Fitting a helical minibinder to a surface of loops and strands

A surface rich in glycine, serine and threonine poses an awkward chemical problem. It offers little hydrocarbon to bury, and its polar groups, many of them on the backbone, are already well served by water. A binder must cover the scattered nonpolar side chains while replacing the hydrogen bonds it displaces. Such a site was the subject here, on a polymer-forming protein from Marivita hallyeonensis, whose sequence as shown may be a single domain.

The target sequence: MMNEKIEGDCILNSDEKITGLVVGSLTIPTGVHCELNGTVTSDVIAELGATVAINGTVGGNLISSGAEVDVRGVISGKIIDKSDTMSVRVHSGAVVSGERKP

The starting binder, 94 residues long: SDEKTLKELLKVLKKIYELVKKAIKEGDVSKEGIHLKKFKKSASKAIKFLIKFIKSFTDEDADKLKEKYEDIKKAKNLDELKSFLKKVIKFLEQ

Here is the predicted structure of the unmutated complex.
């Protein structure tokens, strides 16, 4: 559980529930489950085989390489899904600024 | 550094402000309440982080920002939230 400030780009190495602040980008690697309830000021990058729940705020883009992503919070930038599996799910009530691009 | 943190959080608040403006313009009444709730949560959390980090500079500015945080929490609609967000952004830019 991460409920404090992390300054700089963060690459997870284990499952995490994030309630705090990442000043930078957040990368969720293959095989890692992340529940983002806090704020990431830049991009969230979800690698193939990651599982991500976005309930908080992404200040940049959500970039997925085929991760399983559920968006319920706020994505200020674009959702960029580099796969064609439609594994990024935008739930009712989520706020997404940009277009989804393949 | 605290300056990078403040700059990045200000950027997030500006993006939330633009999203609120877009939501008002698009006028989807069926989702207005849920969108208001999401915007308030996102903005208030960013401001809460700002209050914590501004105390490293001045208690006076942190107290002023606490008042604005309470205004955000009390916003009753998207137009009020937009107005409060604009004021917060203006305060942080000076």

All structures and binding effects described here were predicted by computer, and none was measured in a laboratory.

The binder met the target mainly through two helices. The first ran past target L21, V23 and T41 toward S76 and S97, and the second past target V95, T57 and N37 toward K5. Each candidate was made from the working design, meaning the best one so far, and compared with it. Every mutation was in the binder.

The first candidate was L9F+H35W+K38V. Binder L9 had rested on target L21, H35 had lain against target G93 and V95, and K38 had hydrogen-bonded to the backbone of target R72. Predicted affinity turned out much lower. F9 still met L21, but W35 only grazed its partners, and V38 traded the hydrogen bond for contact with target G73. Binder E8 also lost its bond to target T41. The lost polar contacts may have mattered, though no single mutation could be blamed.

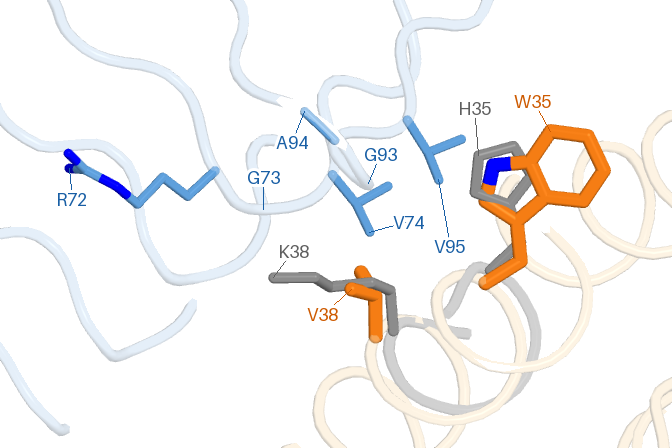
K38V and H35W near target R72, G73, G93 and V95, with old side chains in gray, new ones in orange and target residues in blue. Here and below, any dashes link polar atoms that lie close in one sampled model; the discussion ignores those that don't recur across predictions.

Next came L19S+K22N+K38L. Binder L19 had covered target S76 and S97, while K22 and K38 had bonded to the target backbone at S97 and R72. This variant was predicted to lose affinity. S19 formed a hydrogen bond to S97, N22 made no lasting contact, and L38 settled against target G73, V74, A94 and V95. The new contacts apparently did not repay the loss of the leucine and both lysine bonds.

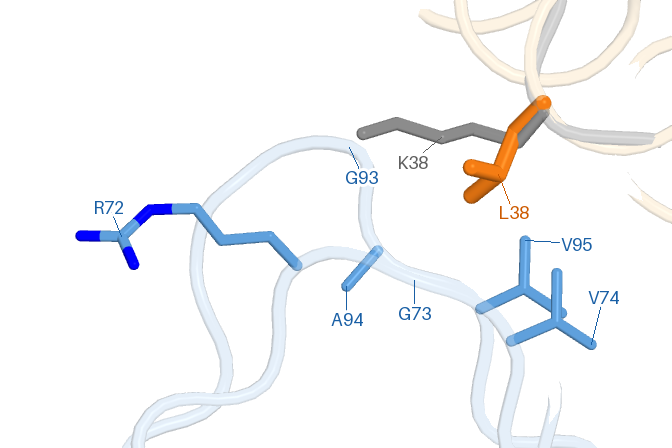
K38L beside target R72, G73, V74, A94 and V95.

F39Y added a hydroxyl to a binder ring that had sat against target V95. The modelled hold on the target loosened. Y39 kept the same contact and gained no bond to the target, so the hydroxyl may have given up water without finding a partner.

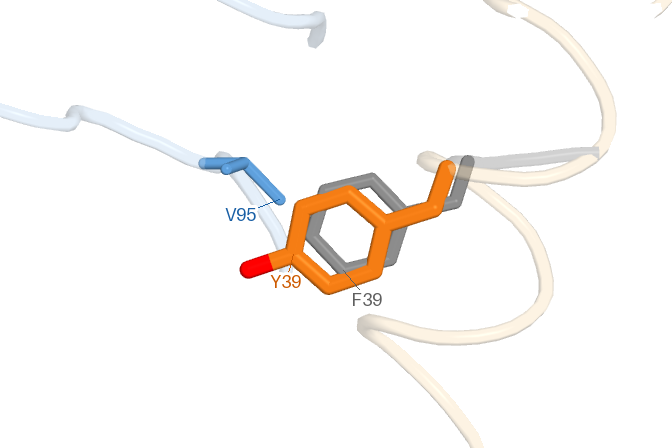
F39Y beside target V95.

In G33R+S42A, binder G33 had made no steady target contact, and S42 had hydrogen-bonded to target T57. Computed affinity increased, and this candidate became the working design. R33 stayed clear of the target, A42 nestled against T57, and binder K4 picked up target E7. Threonine has a methyl group as well as a hydroxyl, so it can suit a small nonpolar neighbor. Both mutations also favor a helix, and either could have been responsible.

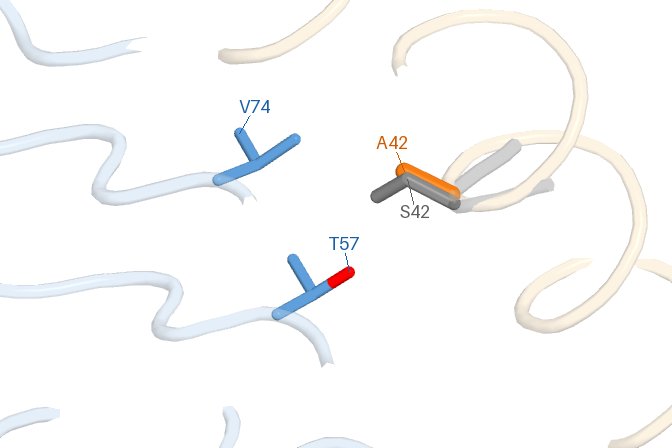
S42A beside target T57 and V74.

L19M+K31L+F49L followed. Binder L19 had touched target S76, K31 had stood away from the target, and F49 had covered target G20, L21 and T39. The model estimated that the combination diminished binding. M19 spread over target V74 to S76 and V95 to S97, L31 remained out of contact, and L49 kept only L21. Binder D2 gained a salt bridge to target K5, but A42 left target T57 and F53 left L21. Looser seating of the second helix may have outweighed the gains.

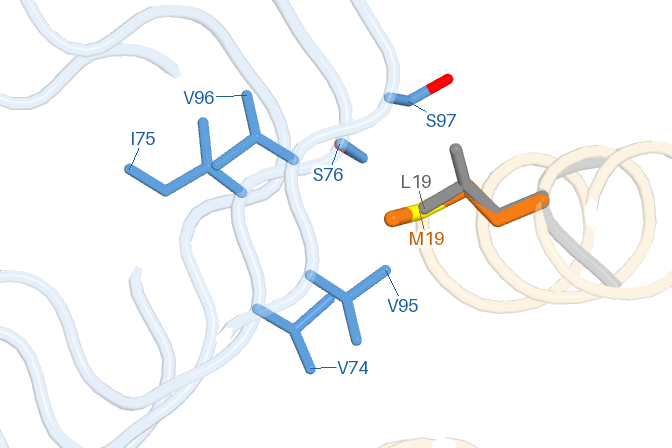
L19M beside target V74 to S76 and V95 to S97.

K90A altered a lysine in the binder's fourth helix that had no steady contact with the target. It left the design a stronger predicted binder and was carried forward with G33R and S42A. A90 did not reach the target either, so the contacts offered no explanation. An effect on the binder's own fold or charge was possible.

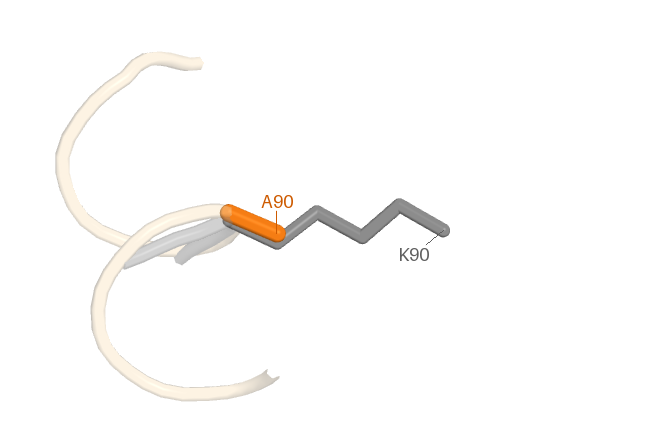
K90A, with no target residue near enough to be drawn.

In E8Q+F49Y, binder E8 had lain against target V23 and T41, hydrogen-bonding to the latter, and F49 had covered target G20, L21 and T39. Predicted affinity came out far lower. Q8 preserved the glutamate's contacts and added a bond to target S42. Y49, however, lost T39, binder F53 lost target K5 and L21, and binder K4 lost target E7. Two chemically modest changes seemed to have unsettled this end of the interface, despite the extra hydrogen bond.

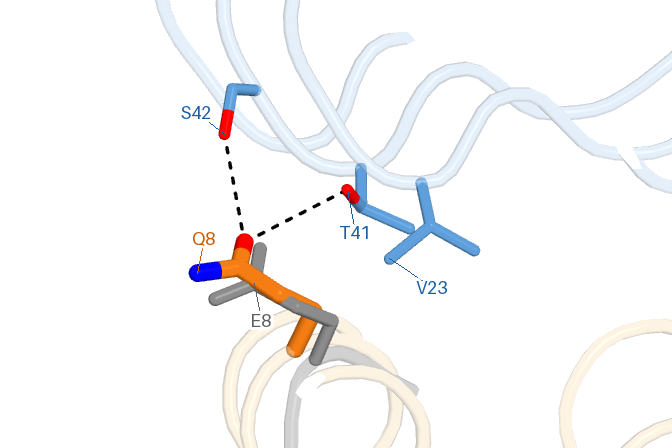
E8Q beside target V23, T41 and S42.

K38A+F49D replaced the binder lysine that had bonded to the backbone of target R72 and touched V95, along with the ring over target G20, L21 and T39. The variant was expected to keep about the same affinity, and the working design was retained. A38 scarcely reached the target, D49 touched only L21, and binder K45 lost its bond to target N37. Meanwhile binder A42 met target V74, F53 met target E4, and K52 bonded to the backbone of target N3. These gains perhaps offset the losses. At least in this pairing, neither the lysine nor the ring was indispensable.

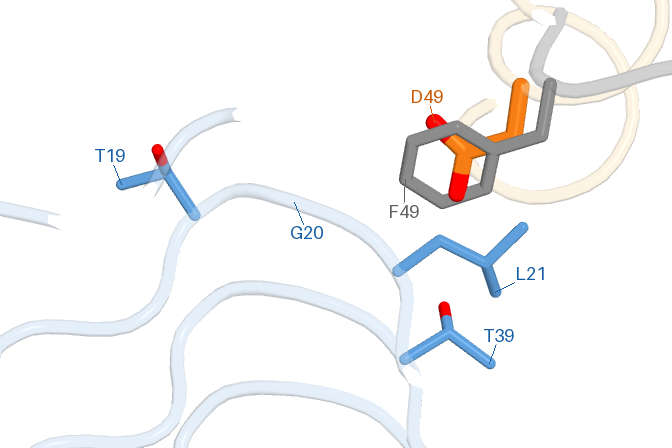
F49D beside target T19, G20, L21 and T39.

F39I put isoleucine in place of the binder ring against target V95. The predicted hold loosened sharply. I39 still touched V95 and binder A42 gained target V74, but binder F49 lost target T39 and K4 lost target E7. Isoleucine branches right beside the backbone, which may have fitted poorly in this helix. Being hydrophobic was apparently not enough.

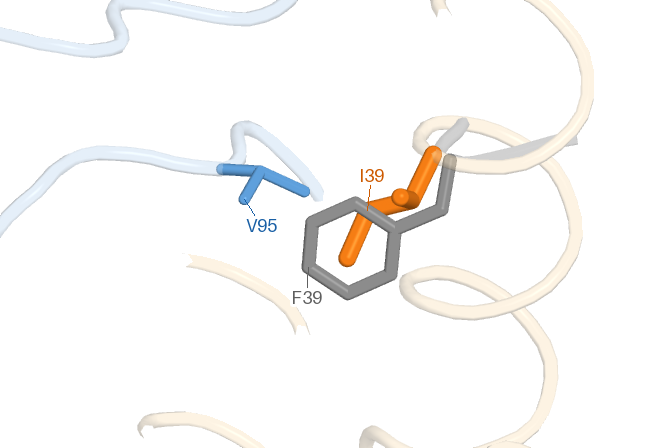
F39I beside target V95.

E8V+K38A changed the binder glutamate at target V23 and T41 and the lysine at target R72 and V95. Computed affinity decreased. V8 touched V23 and T41 but could not hydrogen-bond, A38 made only glancing contact, and binder K45 lost its bonds to target T19 and N37. The same gains appeared at binder A42, K52 and F53 as with K38A+F49D. That comparison cast suspicion on V8, although neither candidate tested K38A alone.

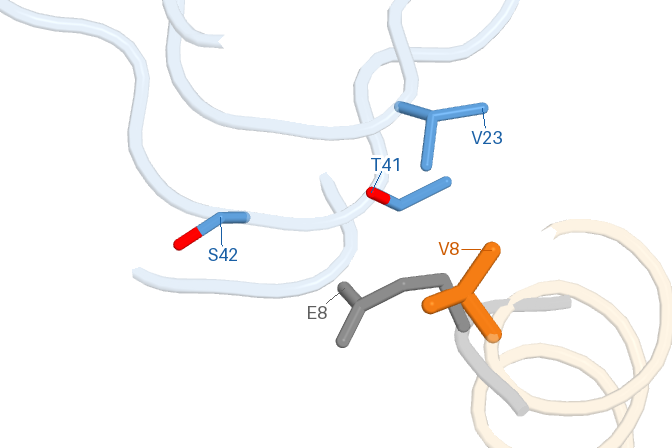
E8V beside target V23, T41 and S42.

In K11S+F49W, binder K11 had only brushed target T41 and S42, while F49 had covered target G20, L21 and T39. The model estimated weaker binding. S11 fell out of contact, and W49 extended to target E4 and K5, keeping G20 and L21 but leaving T39. Binder F53 lost L21, K45 lost its bond to target T19, and K4 lost target E7. The larger ring may have won its contacts at its neighbors' expense.

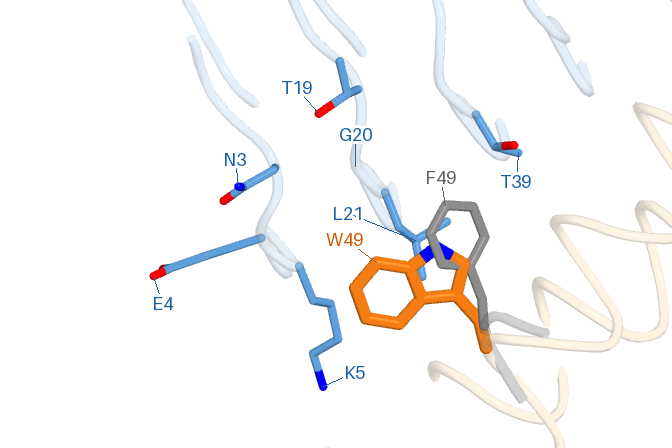
F49W beside target E4, K5, G20, L21 and T39.

S1V+A42Q changed binder S1, which had made a backbone hydrogen bond with target E7, and A42, which had sat against target T57. The result was a much weaker predicted binder. V1 hardly met E7, whereas Q42 touched target G56 and T57 and bonded to T57. Binder K38 shifted from target V95 to G93, and K45 lost its bond to target T19. Glutamine may have been too long for the space, though the change at the terminus could also have contributed.

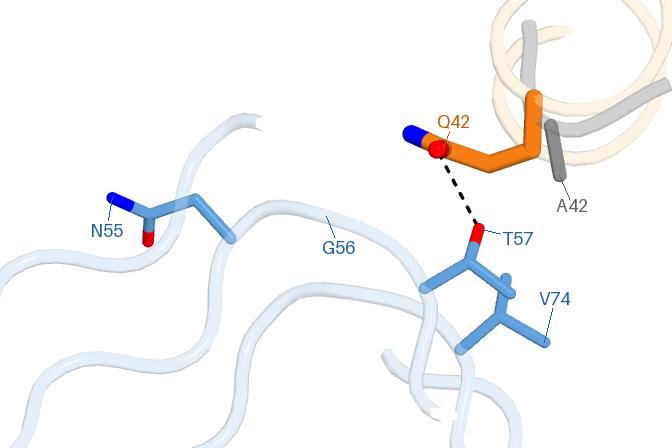
A42Q beside target N55, G56, T57 and V74.

F49R placed a positive charge where the binder ring had covered target G20, L21 and T39. Predicted affinity turned out far lower. R49 stayed on G20 and L21 and bonded to the backbone of target N3, but binder F53 lost target K5, K45 lost target T19, and K4 lost target E7. Since aspartate had been tolerated here alongside K38A, charge as such was an unlikely cause. Arginine's length, or its positive charge near target K5, was more plausible.

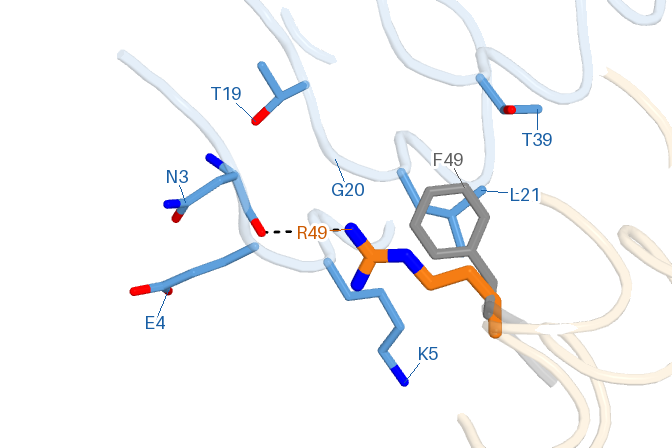
F49R beside target N3, K5, G20, L21 and T39.

In V12K+L19V+I34V, binder V12 had rested on target T41, L19 on target S76 and S97, and I34 on target G93. The variant was predicted to lose much of its affinity. The model could not place it reliably on the target, so its contacts were unknown. A long, charged residue in place of a compact valine was a plausible cause, but the two shortened side chains could not be excused.

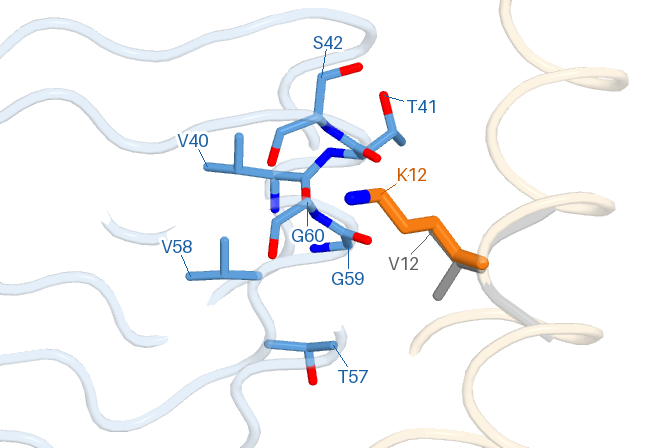
V12K, laid onto the earlier design's pose, near target T41, T57 and G59.

V12N+A42N replaced the small nonpolar binder residues facing target T41 and T57. The computed hold loosened greatly, and again no trustworthy bound arrangement emerged. An amide is costly to bury unless its hydrogen bonds are satisfied, which might have been a problem at either position. Both candidates that altered V12 had lost a clear pose, although neither altered it alone.

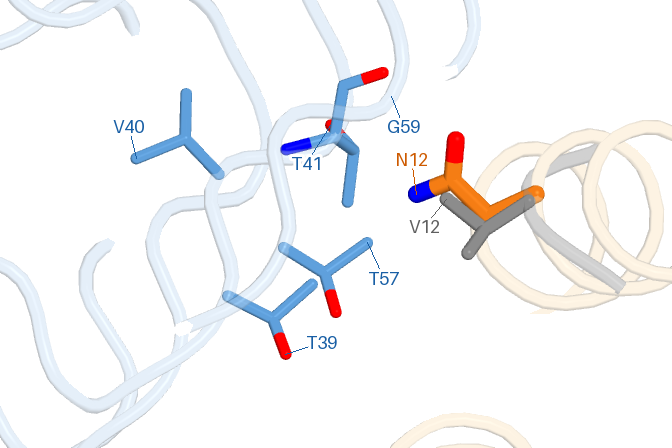
V12N near target T39, T41, T57 and G59.

K38R kept the charge of the binder lysine that had bonded to the backbone of target R72 and touched V95. Predicted affinity fell steeply. R38 preserved both interactions, while farther away binder K4 lost target E7 and F49 lost target T39. The bulkier arginine may have shifted the binder, but the local contacts did not explain so large an effect.

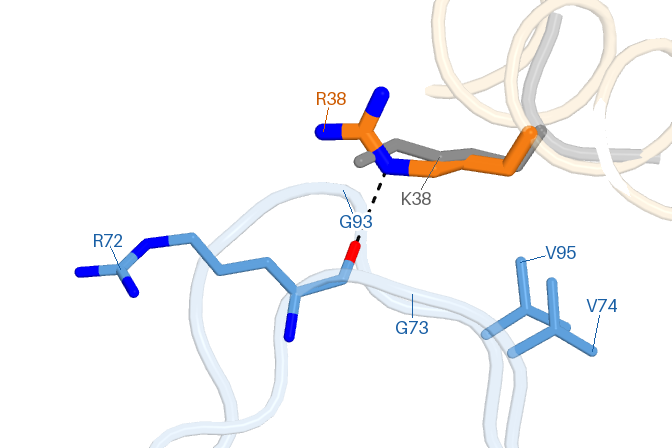
K38R beside target R72, G73, G93 and V95.

In K31R+K45P, binder K31 had lacked a steady target partner, and K45 had bonded to the backbone of target T19 and N37. The model estimated greatly diminished binding. R31 found a hydrogen bond to target S92, but P45 lost both backbone bonds and merely skimmed target T39. Contacts also shifted at binder K4, K38, A42 and F49. Proline lacks the amide hydrogen that a helix needs, which made it the likelier cause.

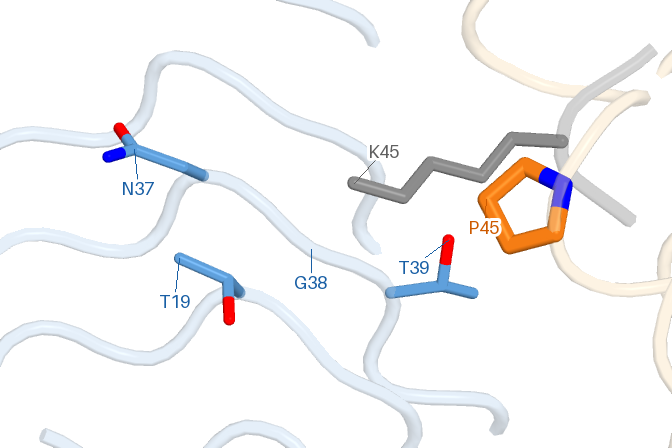
K45P beside target T19, N37, G38 and T39.

E8L exchanged the binder glutamate, which had touched target V23 and bonded to T41, for a nonpolar residue of similar size. It left a far weaker predicted binder. L8 touched only T41, while binder K4 lost target E7 and V23, and F49 lost target T39. A bulky, branched side chain may have sat badly here, with no hydrogen bond to compensate.

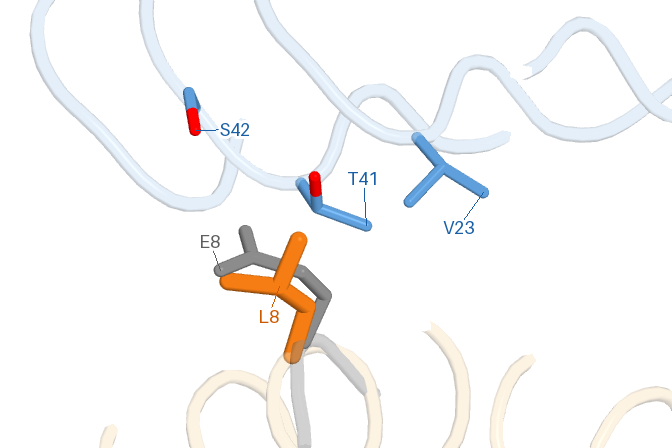
E8L beside target V23, T41 and S42.

E8A+F39L+K45Q changed the binder glutamate at target V23 and T41, the ring on target V95, and the lysine bonded to the backbone of target T19 and N37. Predicted affinity turned out higher, and this became the working design. A8 touched T41 and L39 kept V95. Q45 gave up T19 but held the N37 bond, lay against target G38 and added a bond to target T39. Binder T5 gained target V23, L19 moved from target S76 to V95, and K52 bonded to the backbone of target N3. Glutamine can both donate and accept hydrogen bonds, which may have suited this loop, while alanine and leucine may have allowed closer seating. The credit could not be divided among the three.

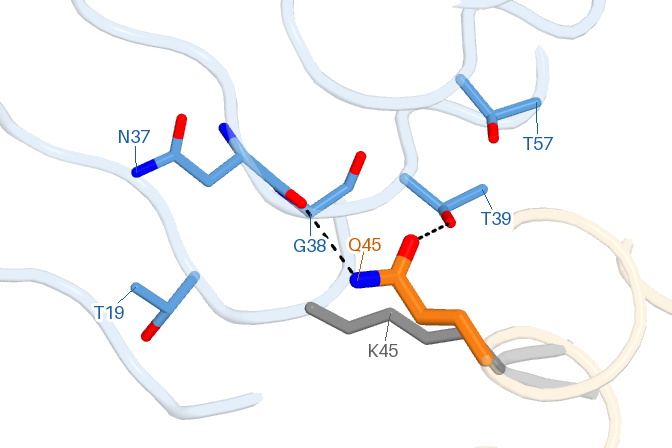
K45Q beside target T19, N37, G38 and T39.

That design was the best overall. It carried E8A+G33R+F39L+S42A+K45Q+K90A, had a confidently modelled interface, and was predicted to bind far better than the starting binder.

Its sequence: SDEKTLKALLKVLKKIYELVKKAIKEGDVSKERIHLKKLKKAASQAIKFLIKFIKSFTDEDADKLKEKYEDIKKAKNLDELKSFLKKVIAFLEQ

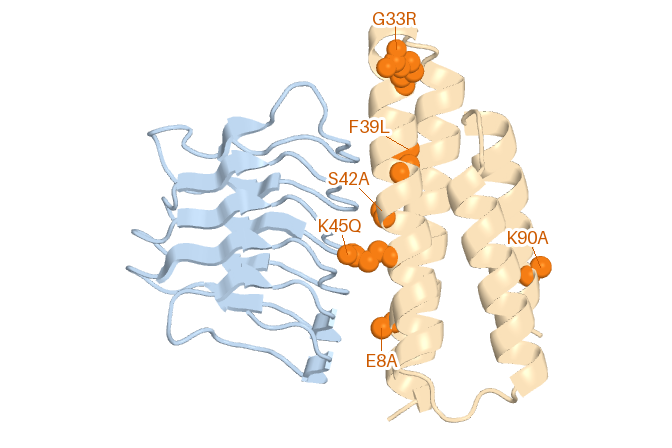
The final complex, with the target in pale blue, the binder in pale orange and side chains that differ from the start as orange spheres.

The predictions favored small nonpolar side chains opposite the target's threonines, with binder A8 and V12 at T41 and binder A42 at T57. Larger hydrophobic residues covered the exposed nonpolar patches: binder L9, F49 and F53 at target L21, and binder L19 and L39 at target V95. Around them, flexible polar side chains reached the target backbone, with binder K15 at G59, K22 at S97, K38 at R72, Q45 at N37 and K52 at N3. Several of these residues were never varied, or changed only in combination, so their individual importance remained uncertain.

On their own, leucine at binder position 8, arginine at 38 or 49, and tyrosine or isoleucine at 39 were all predicted to weaken binding. Results from combined mutations also argued against polar residues at 12, amide side chains at 42, proline at 45 and larger rings at 49. Extra contacts at one position often came with losses elsewhere, and the predictions appeared to favor side chains that let both helices lie against the target together.